Scientist: How does a small protein grip a surface where exposed strands mix nonpolar side chains with acidic ones that are costly to take out of water? That is the problem on the plasmid partitioning protein ParA from the Pseudomonas syringae group.

The target sequence is: MSLHLCRIVDGELWIKSQRVCMPYPVDTFLLSGGKVLIRLEPSAGKVFNRNIFAILMTGEVLWQIDESPHGTQADKPFISLCCDDNDQIVVGCWNGVTYAVDAENGEIRVIQFDK

The starting minibinder, 94 residues long, is: SNSRGETVRIMQKLQIILRILKYIAREKREGKLTEEDEKKLEEVIKELNEVIEIIQRVKRGKEILAQYADELIFALNELGLYEIASKLKKIAEN

Predicted starting complex, target first:
């Protein structure tokens, strides 16, 4: 599917000519399995840990990522959103933990602890 | 055989580096740049140089770099860091 059908303009996601409304600015996106994955950058002082969404090409939200169960702080949004060579979705958290994300439902599992 | 983990790690580093550069560039535009920001900028540029060296040896390095290059170059030029911006441009074009 085509990368140029999706773009971010002033923190807003566009799929073709349709604007997809999000509660915070969209920082980055990637295409995976016919879906648009996005990471939101919450406003300073706001706690919004489930800041990754999968969006269908229709603009409909398929899933919102699970919250990280690790770390002692309340404010722990995901800080990176990547896709590896095998189309595995990989997200990083401030606490140094890296997770694989289930492409169909947004469930996470640990794949690496960094110290 | 270890390229899968290295690819993701490099992408994560580039996303974090870019976010920090954009933040510092905004602070500079608003006249709010602190000594702490300048120290952080030095650290981020050191890390960016290390990533540039690694990315030239990674299997999909050019493809990965192309994804972030325009934003990195824009942020670096806004910060007056023309030499490293030019280096990135040459690597991304080759």
């Amino acid at each position: 599917m085509s990368l140029h059908l999706c773009r971010i303009v002033d923190g807003e996601l566009w799929i073709k000519s349709q604007r997809v409304c999000m509660p915070y600015p969209v920082d980055t996106f990637l295409l995976s399995g016919g879906k648009v994955l996005i990471r939101l950058e919450p406003s300073a002082g706001k706690v919004f840990n489930r800041n990754i969404f999968a969006i269908l090409m229709t603009g409909e939200v398929l899933w919102q990522i699970d919250e990280s169960p690790h770390g002692t702080q309340a404010d722990k949004p995901f800080i990176s959103l990547c896709c590896d060579d095998n189309d595995q979705i990989v997200v990083g958290c401030w606490n140094g933990v890296t997770y694989a994300v289930d492409a169909e439902n947004g469930e996470i599992r640990v794949i690496q602890f960094d110290k | 055989s270890n390229s899968r983990g290295e690819t993701v790690r490099i992408m994560q580093k580039l996303q974090i580096i870019l976010r920090i550069l954009k933040y510092i560039a905004r602070e500079k535009r608003e006249g709010k740049l602190t000594e702490e920001d300048e120290k952080k900028l030095e650290e981020v540029i050191k890390e960016l140089n290390e990533v540039i060296e690694i990315i030239q040896r990674v299997k999909r390095g050019k493809e990965i770099l192309a994804q972030y290059a325009d934003e990195l170059i824009f942020a670096l030029n806004e910060l007056g860091l023309y030499e490293i911006a030019s280096k990135l441009k040459k690597i991304a074009e080759n």

Colleague: Every structure and binding outcome here is computed from models of the pair, and none is measured.

Scientist: Where does Arg4Lys + Val8Ile, in the binder's first helix, land relative to the start?

Colleague: Below it, by prediction. Neither version has a reliable modelled placement, so contacts cannot explain why. The start remains the working design.

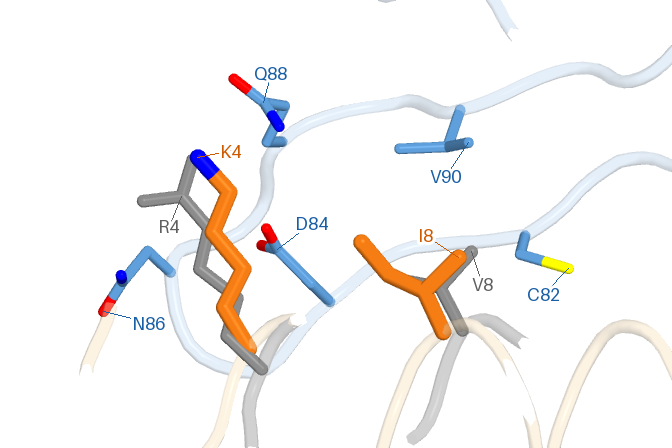
Arg4Lys + Val8Ile, with old side chains gray, new ones orange, and target residues including Cys82, Asp84 and Val90 blue. The close-ups each come from a single predicted structure, whose polar contacts are dashed; the description keeps to bonds found in a majority of the models.

Scientist: Should Arg60His, in a binder loop, go into affinity maturation?

Colleague: No, it is predicted to undermine binding. The placement is still uncertain, leaving the cause unclear.

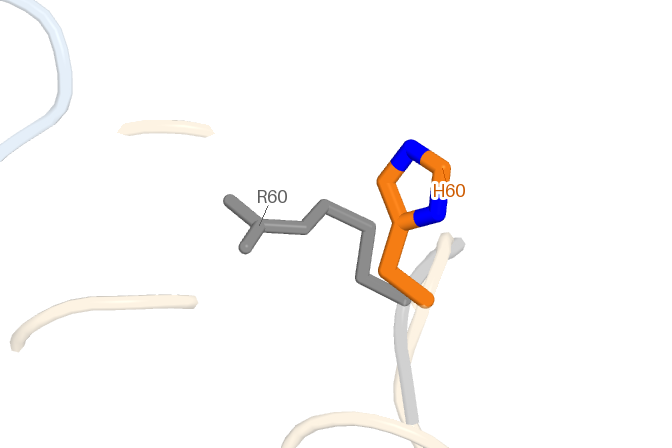
Arg60His, with the old binder laid onto the new pose.

Scientist: Is Gln12Phe + Tyr23Arg, in the first helix, an upgrade?

Colleague: Yes, a predicted upgrade, and both replacements enter the working design. The binder now docks convincingly, with Phe12 against the target's Ser80, Cys82, Val90, Val91, Gly92 and Thr98. These mostly small strand residues plausibly leave room for a broad nonpolar ring. Binder Arg23 makes no lasting contact, though this variant alone cannot divide the credit.

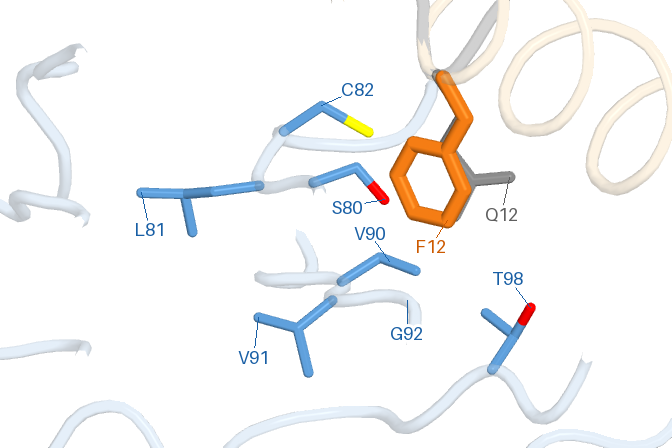
Gln12Phe with target residues including Ser80, Cys82, Val90 and Gly92.

Scientist: Can I order Val8Arg without worrying about losing binding?

Colleague: No, predicted binding drops sharply, so valine stays. Binder Val8 rests against target Cys82, Asp84 and Val90, whereas the arginine version has no dependable placement. A long charged chain probably fits this partly nonpolar spot poorly, despite the nearby acid.

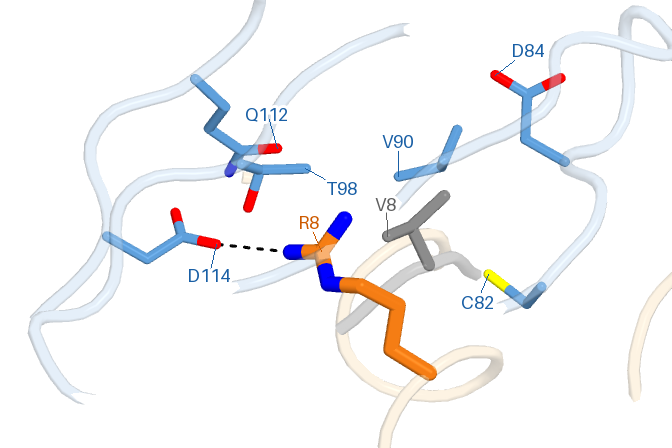
Val8Arg with target residues including Cys82, Asp84 and Val90.

Scientist: Where does Thr7Arg land relative to the working design?

Colleague: Above it in the predictions, so it carries forward. Threonine in the first helix simply leans on target Asp85, while arginine forms a salt bridge with that loop residue. The charge pairing seems to outweigh binder Arg60 losing its contact with Asp85.

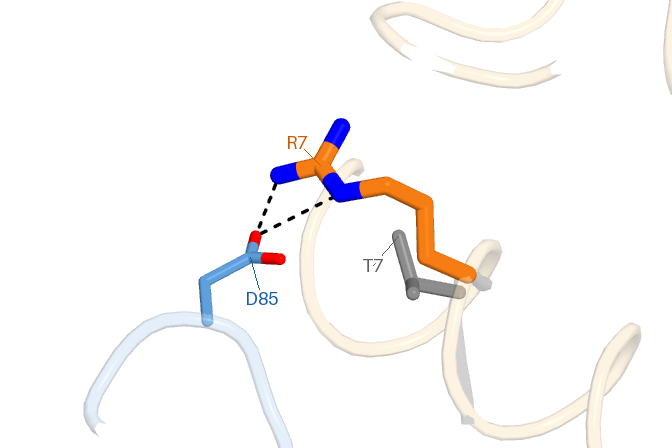
Thr7Arg with target Asp85.

Scientist: Should Phe12Gln go into the maturation round?

Colleague: No, it is expected to weaken binding. Glutamine hydrogen-bonds to target Ser80 but gives up the rest of the ring's patch. Other contacts rearrange too, with binder Arg4 and Val8 leaving target Phe113. This reversal isolates Phe12, which stays, and suggests that covering the patch is worth more than a polar bond at its edge.

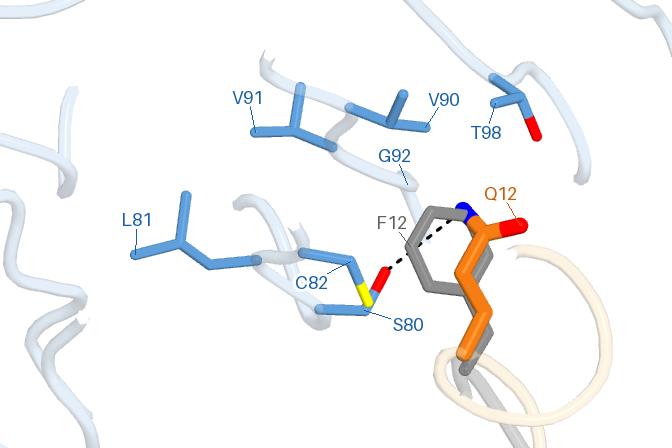
Phe12Gln with target residues including Ser80, Cys82 and Val90.

Scientist: Is Arg4Asn an upgrade?

Colleague: Yes, a computed upgrade, and it is kept. Binder Arg4 forms a salt bridge with target Asp84. Asparagine instead hydrogen-bonds to Asp84 and the backbone of Asp85, still touching both and target Phe113. A short amide may match this loop's geometry better than a long, flexible cation.

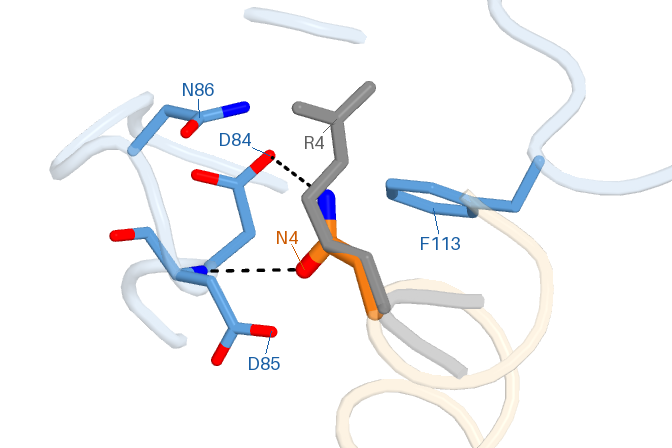
Arg4Asn with target Asp84, Asp85, Asn86 and Phe113.

Scientist: Can I order Asn2Gln without sacrificing binding?

Colleague: Yes, binding is predicted to hold steady. At the start of the first helix, asparagine grazes target Phe113 and Asp114, while the longer glutamine lies against target Lys115. The trade looks even, and Asn2 stays.

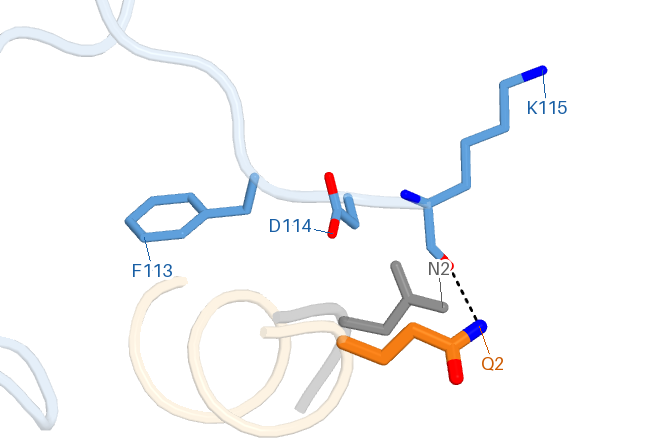
Asn2Gln with target Phe113, Asp114 and Lys115.

Scientist: How does Met11Ile place against the working design?

Colleague: Above it, as modelled, and it is adopted. Both side chains contact target Cys82, but the rest of the helix adjusts. Binder Ile16 and Arg19 settle against target Ile79, binder Lys22 takes over Arg19's salt bridge to target Asp27, and Arg19 loses its hydrogen bond to the Ile79 backbone. The stiffer, branched isoleucine may seat the helix better.

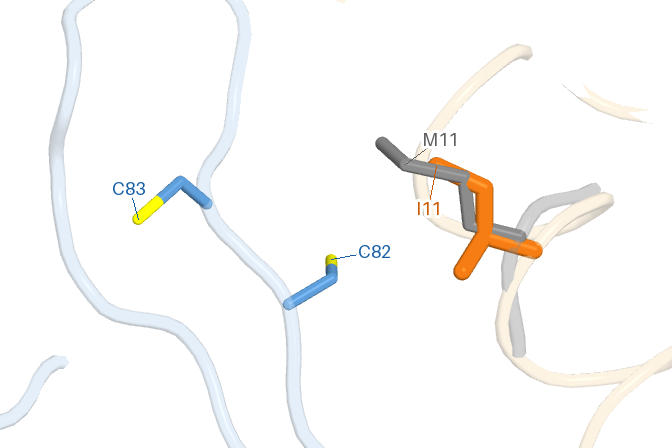
Met11Ile with target Cys82 and Cys83.

Scientist: Does Ser3Leu + Arg7His belong in affinity maturation?

Colleague: No, predicted binding suffers badly, and neither is kept. Binder Ser3 brushes target Asp85, while leucine finds no stable partner. Histidine, shorter than arginine and usually neutral, reduces the Asp85 salt bridge to a glancing touch. Binder Asn4 also loses its hydrogen bonds and its contact with target Phe113. The hold on the acidic loop seems to unravel, but neither replacement can be blamed alone.

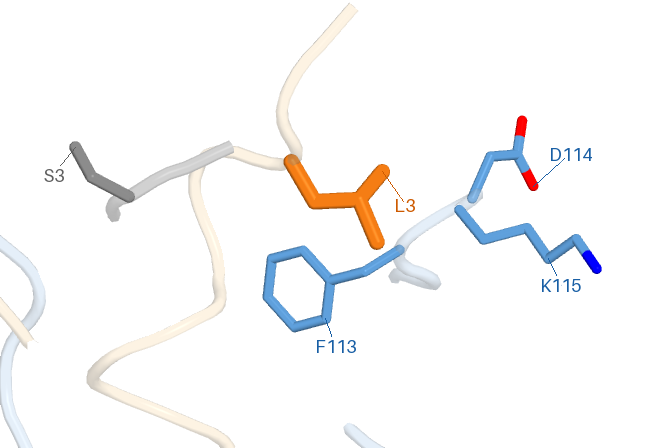
Ser3Leu with target Phe113, Asp114 and Lys115, the old binder laid onto the new pose.

Scientist: Is Arg60Lys an upgrade?

Colleague: No, more of a sidegrade in the predictions, so Arg60 stays. In the working design, this loop arginine forms a salt bridge with target Asp85, while lysine has no persistent contact. The bridge may be dispensable because binder Arg7 already pairs with that acid.

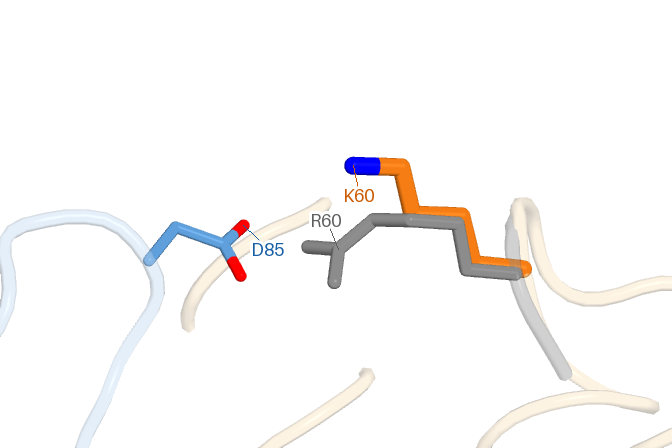
Arg60Lys with target Asp85.

Scientist: Can I order Ser86Ala and expect to keep binding?

Colleague: Yes, computed binding holds steady. Neither residue engages the target from the binder's fourth helix, so the hydroxyl probably matters little to the interface. The working design keeps serine.

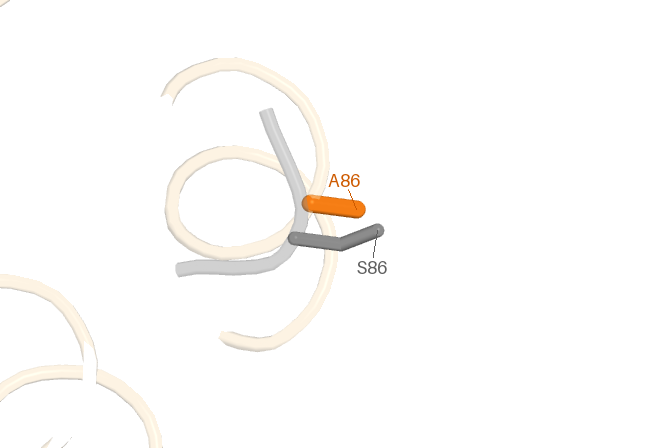
Ser86Ala, with no target residue near enough to draw.

Scientist: Where does Gly5Ala land?

Colleague: On par with the working design, by prediction. Glycine in the first helix skims target Phe113, and alanine's methyl rests against it. Binder Arg9 gains a salt bridge to target Asp114, but binder Asn4 loses contact with Phe113. These changes may cancel, and Gly5 stays.

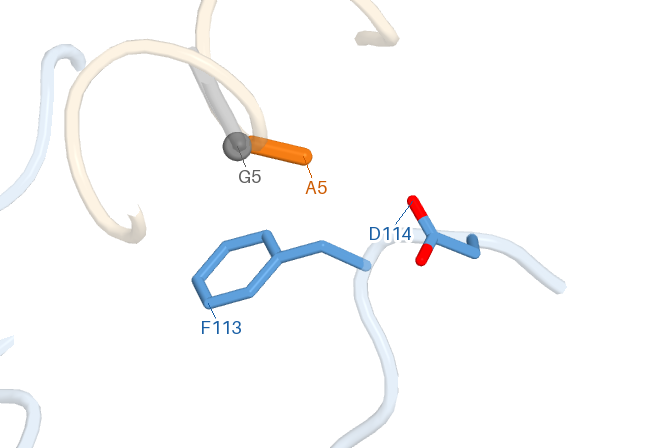
Gly5Ala with target Phe113 and Asp114.

Scientist: With Ile11 now in the binder, should Asn2Gln go into maturation?

Colleague: It is optional, since predicted binding is unaffected. Asparagine now lies against target Asp114 and Lys115. Glutamine leaves Asp114, keeps Lys115 and hydrogen-bonds to its backbone. A bond at the target's chain end may gain little over bonding to water. Asn2 remains.

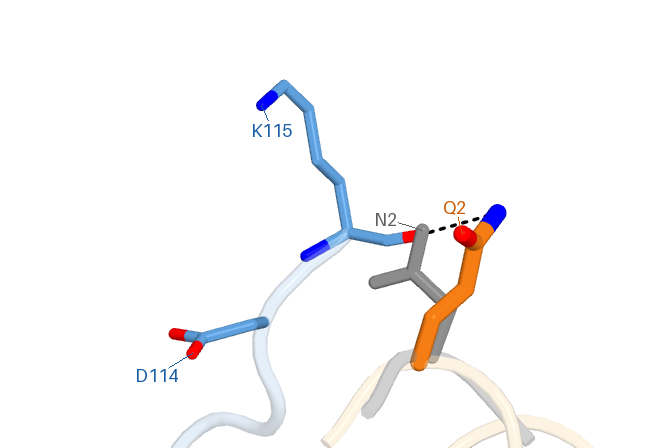
Asn2Gln with target Asp114 and Lys115.

Scientist: Is Ile55Val an upgrade?

Colleague: No, a modelled sidegrade, and isoleucine stays. Neither side chain holds a target contact from the binder's second helix, which apparently tolerates the smaller residue.

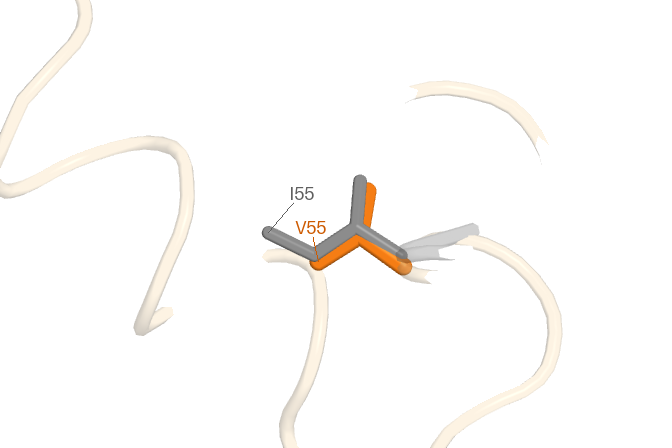
Ile55Val, with no target residue within drawing range.

Scientist: Can I order Val44Ala without risking binding?

Colleague: Yes, binding is expected to stay level. This second-helix position has no consistent target contact before or after, so trimming it presumably spares the interface. Valine is retained.

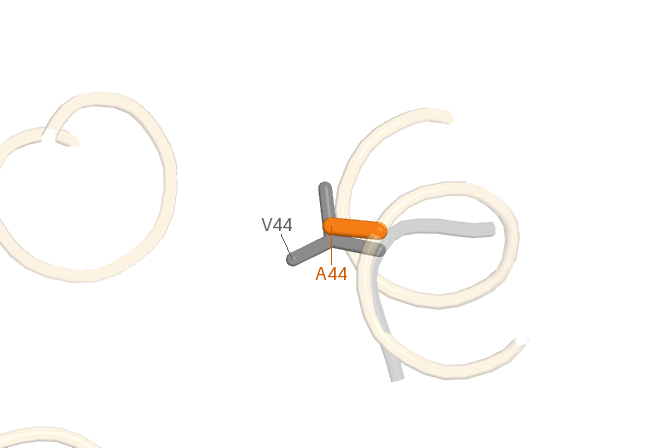
Val44Ala, with no target residue close enough to show.

Scientist: Which design comes out best overall?

Colleague: The one carrying Arg4Asn + Thr7Arg + Met11Ile + Gln12Phe + Tyr23Arg. It is predicted to bind far better than the start, with a confidently modelled interface.

Its sequence is: SNSNGERVRIIFKLQIILRILKRIAREKREGKLTEEDEKKLEEVIKELNEVIEIIQRVKRGKEILAQYADELIFALNELGLYEIASKLKKIAEN

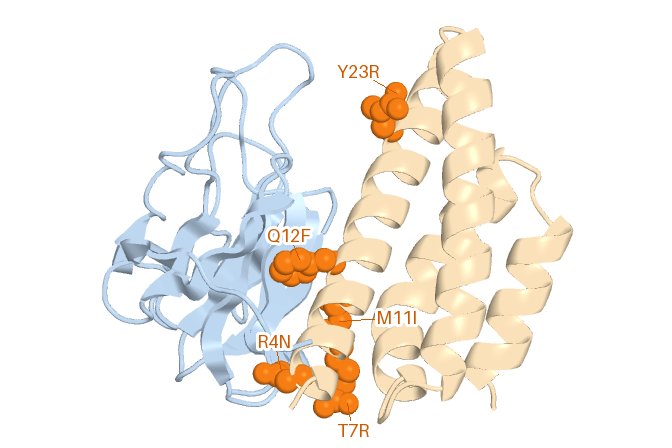
The final complex, with the target pale blue, the binder pale orange and side chains that differ from the start as orange spheres.

Scientist: So what does this target want from a binder?

Colleague: The predictions favor a helix with a nonpolar face centered on target Cys82. On the binder, that means an aromatic ring at position 12, a compact valine at 8 and a branched isoleucine at 11. Beside this face, the target's Asp84 and Asp85 suit a short hydrogen-bonding amide at binder position 4 and an arginine at 7.

Farther along, binder Gln15 hydrogen-bonds to the backbone of target Leu81, Ile16 meets target Ile79, and Arg19 and Lys22 pair with target Glu41 and Asp27, respectively. None of these is varied, so their individual worth is uncertain, and Arg19 also sits near the like charge of target Arg39.

The predictions argue against arginine at binder position 8, glutamine at 12, and Ser3Leu + Arg7His together. The replacements tried at 2, 5, 44, 55, 60 and 86 bring no predicted gain. What the models favor is a covered strand patch, flanked by polar side chains whose length fits the acidic loop.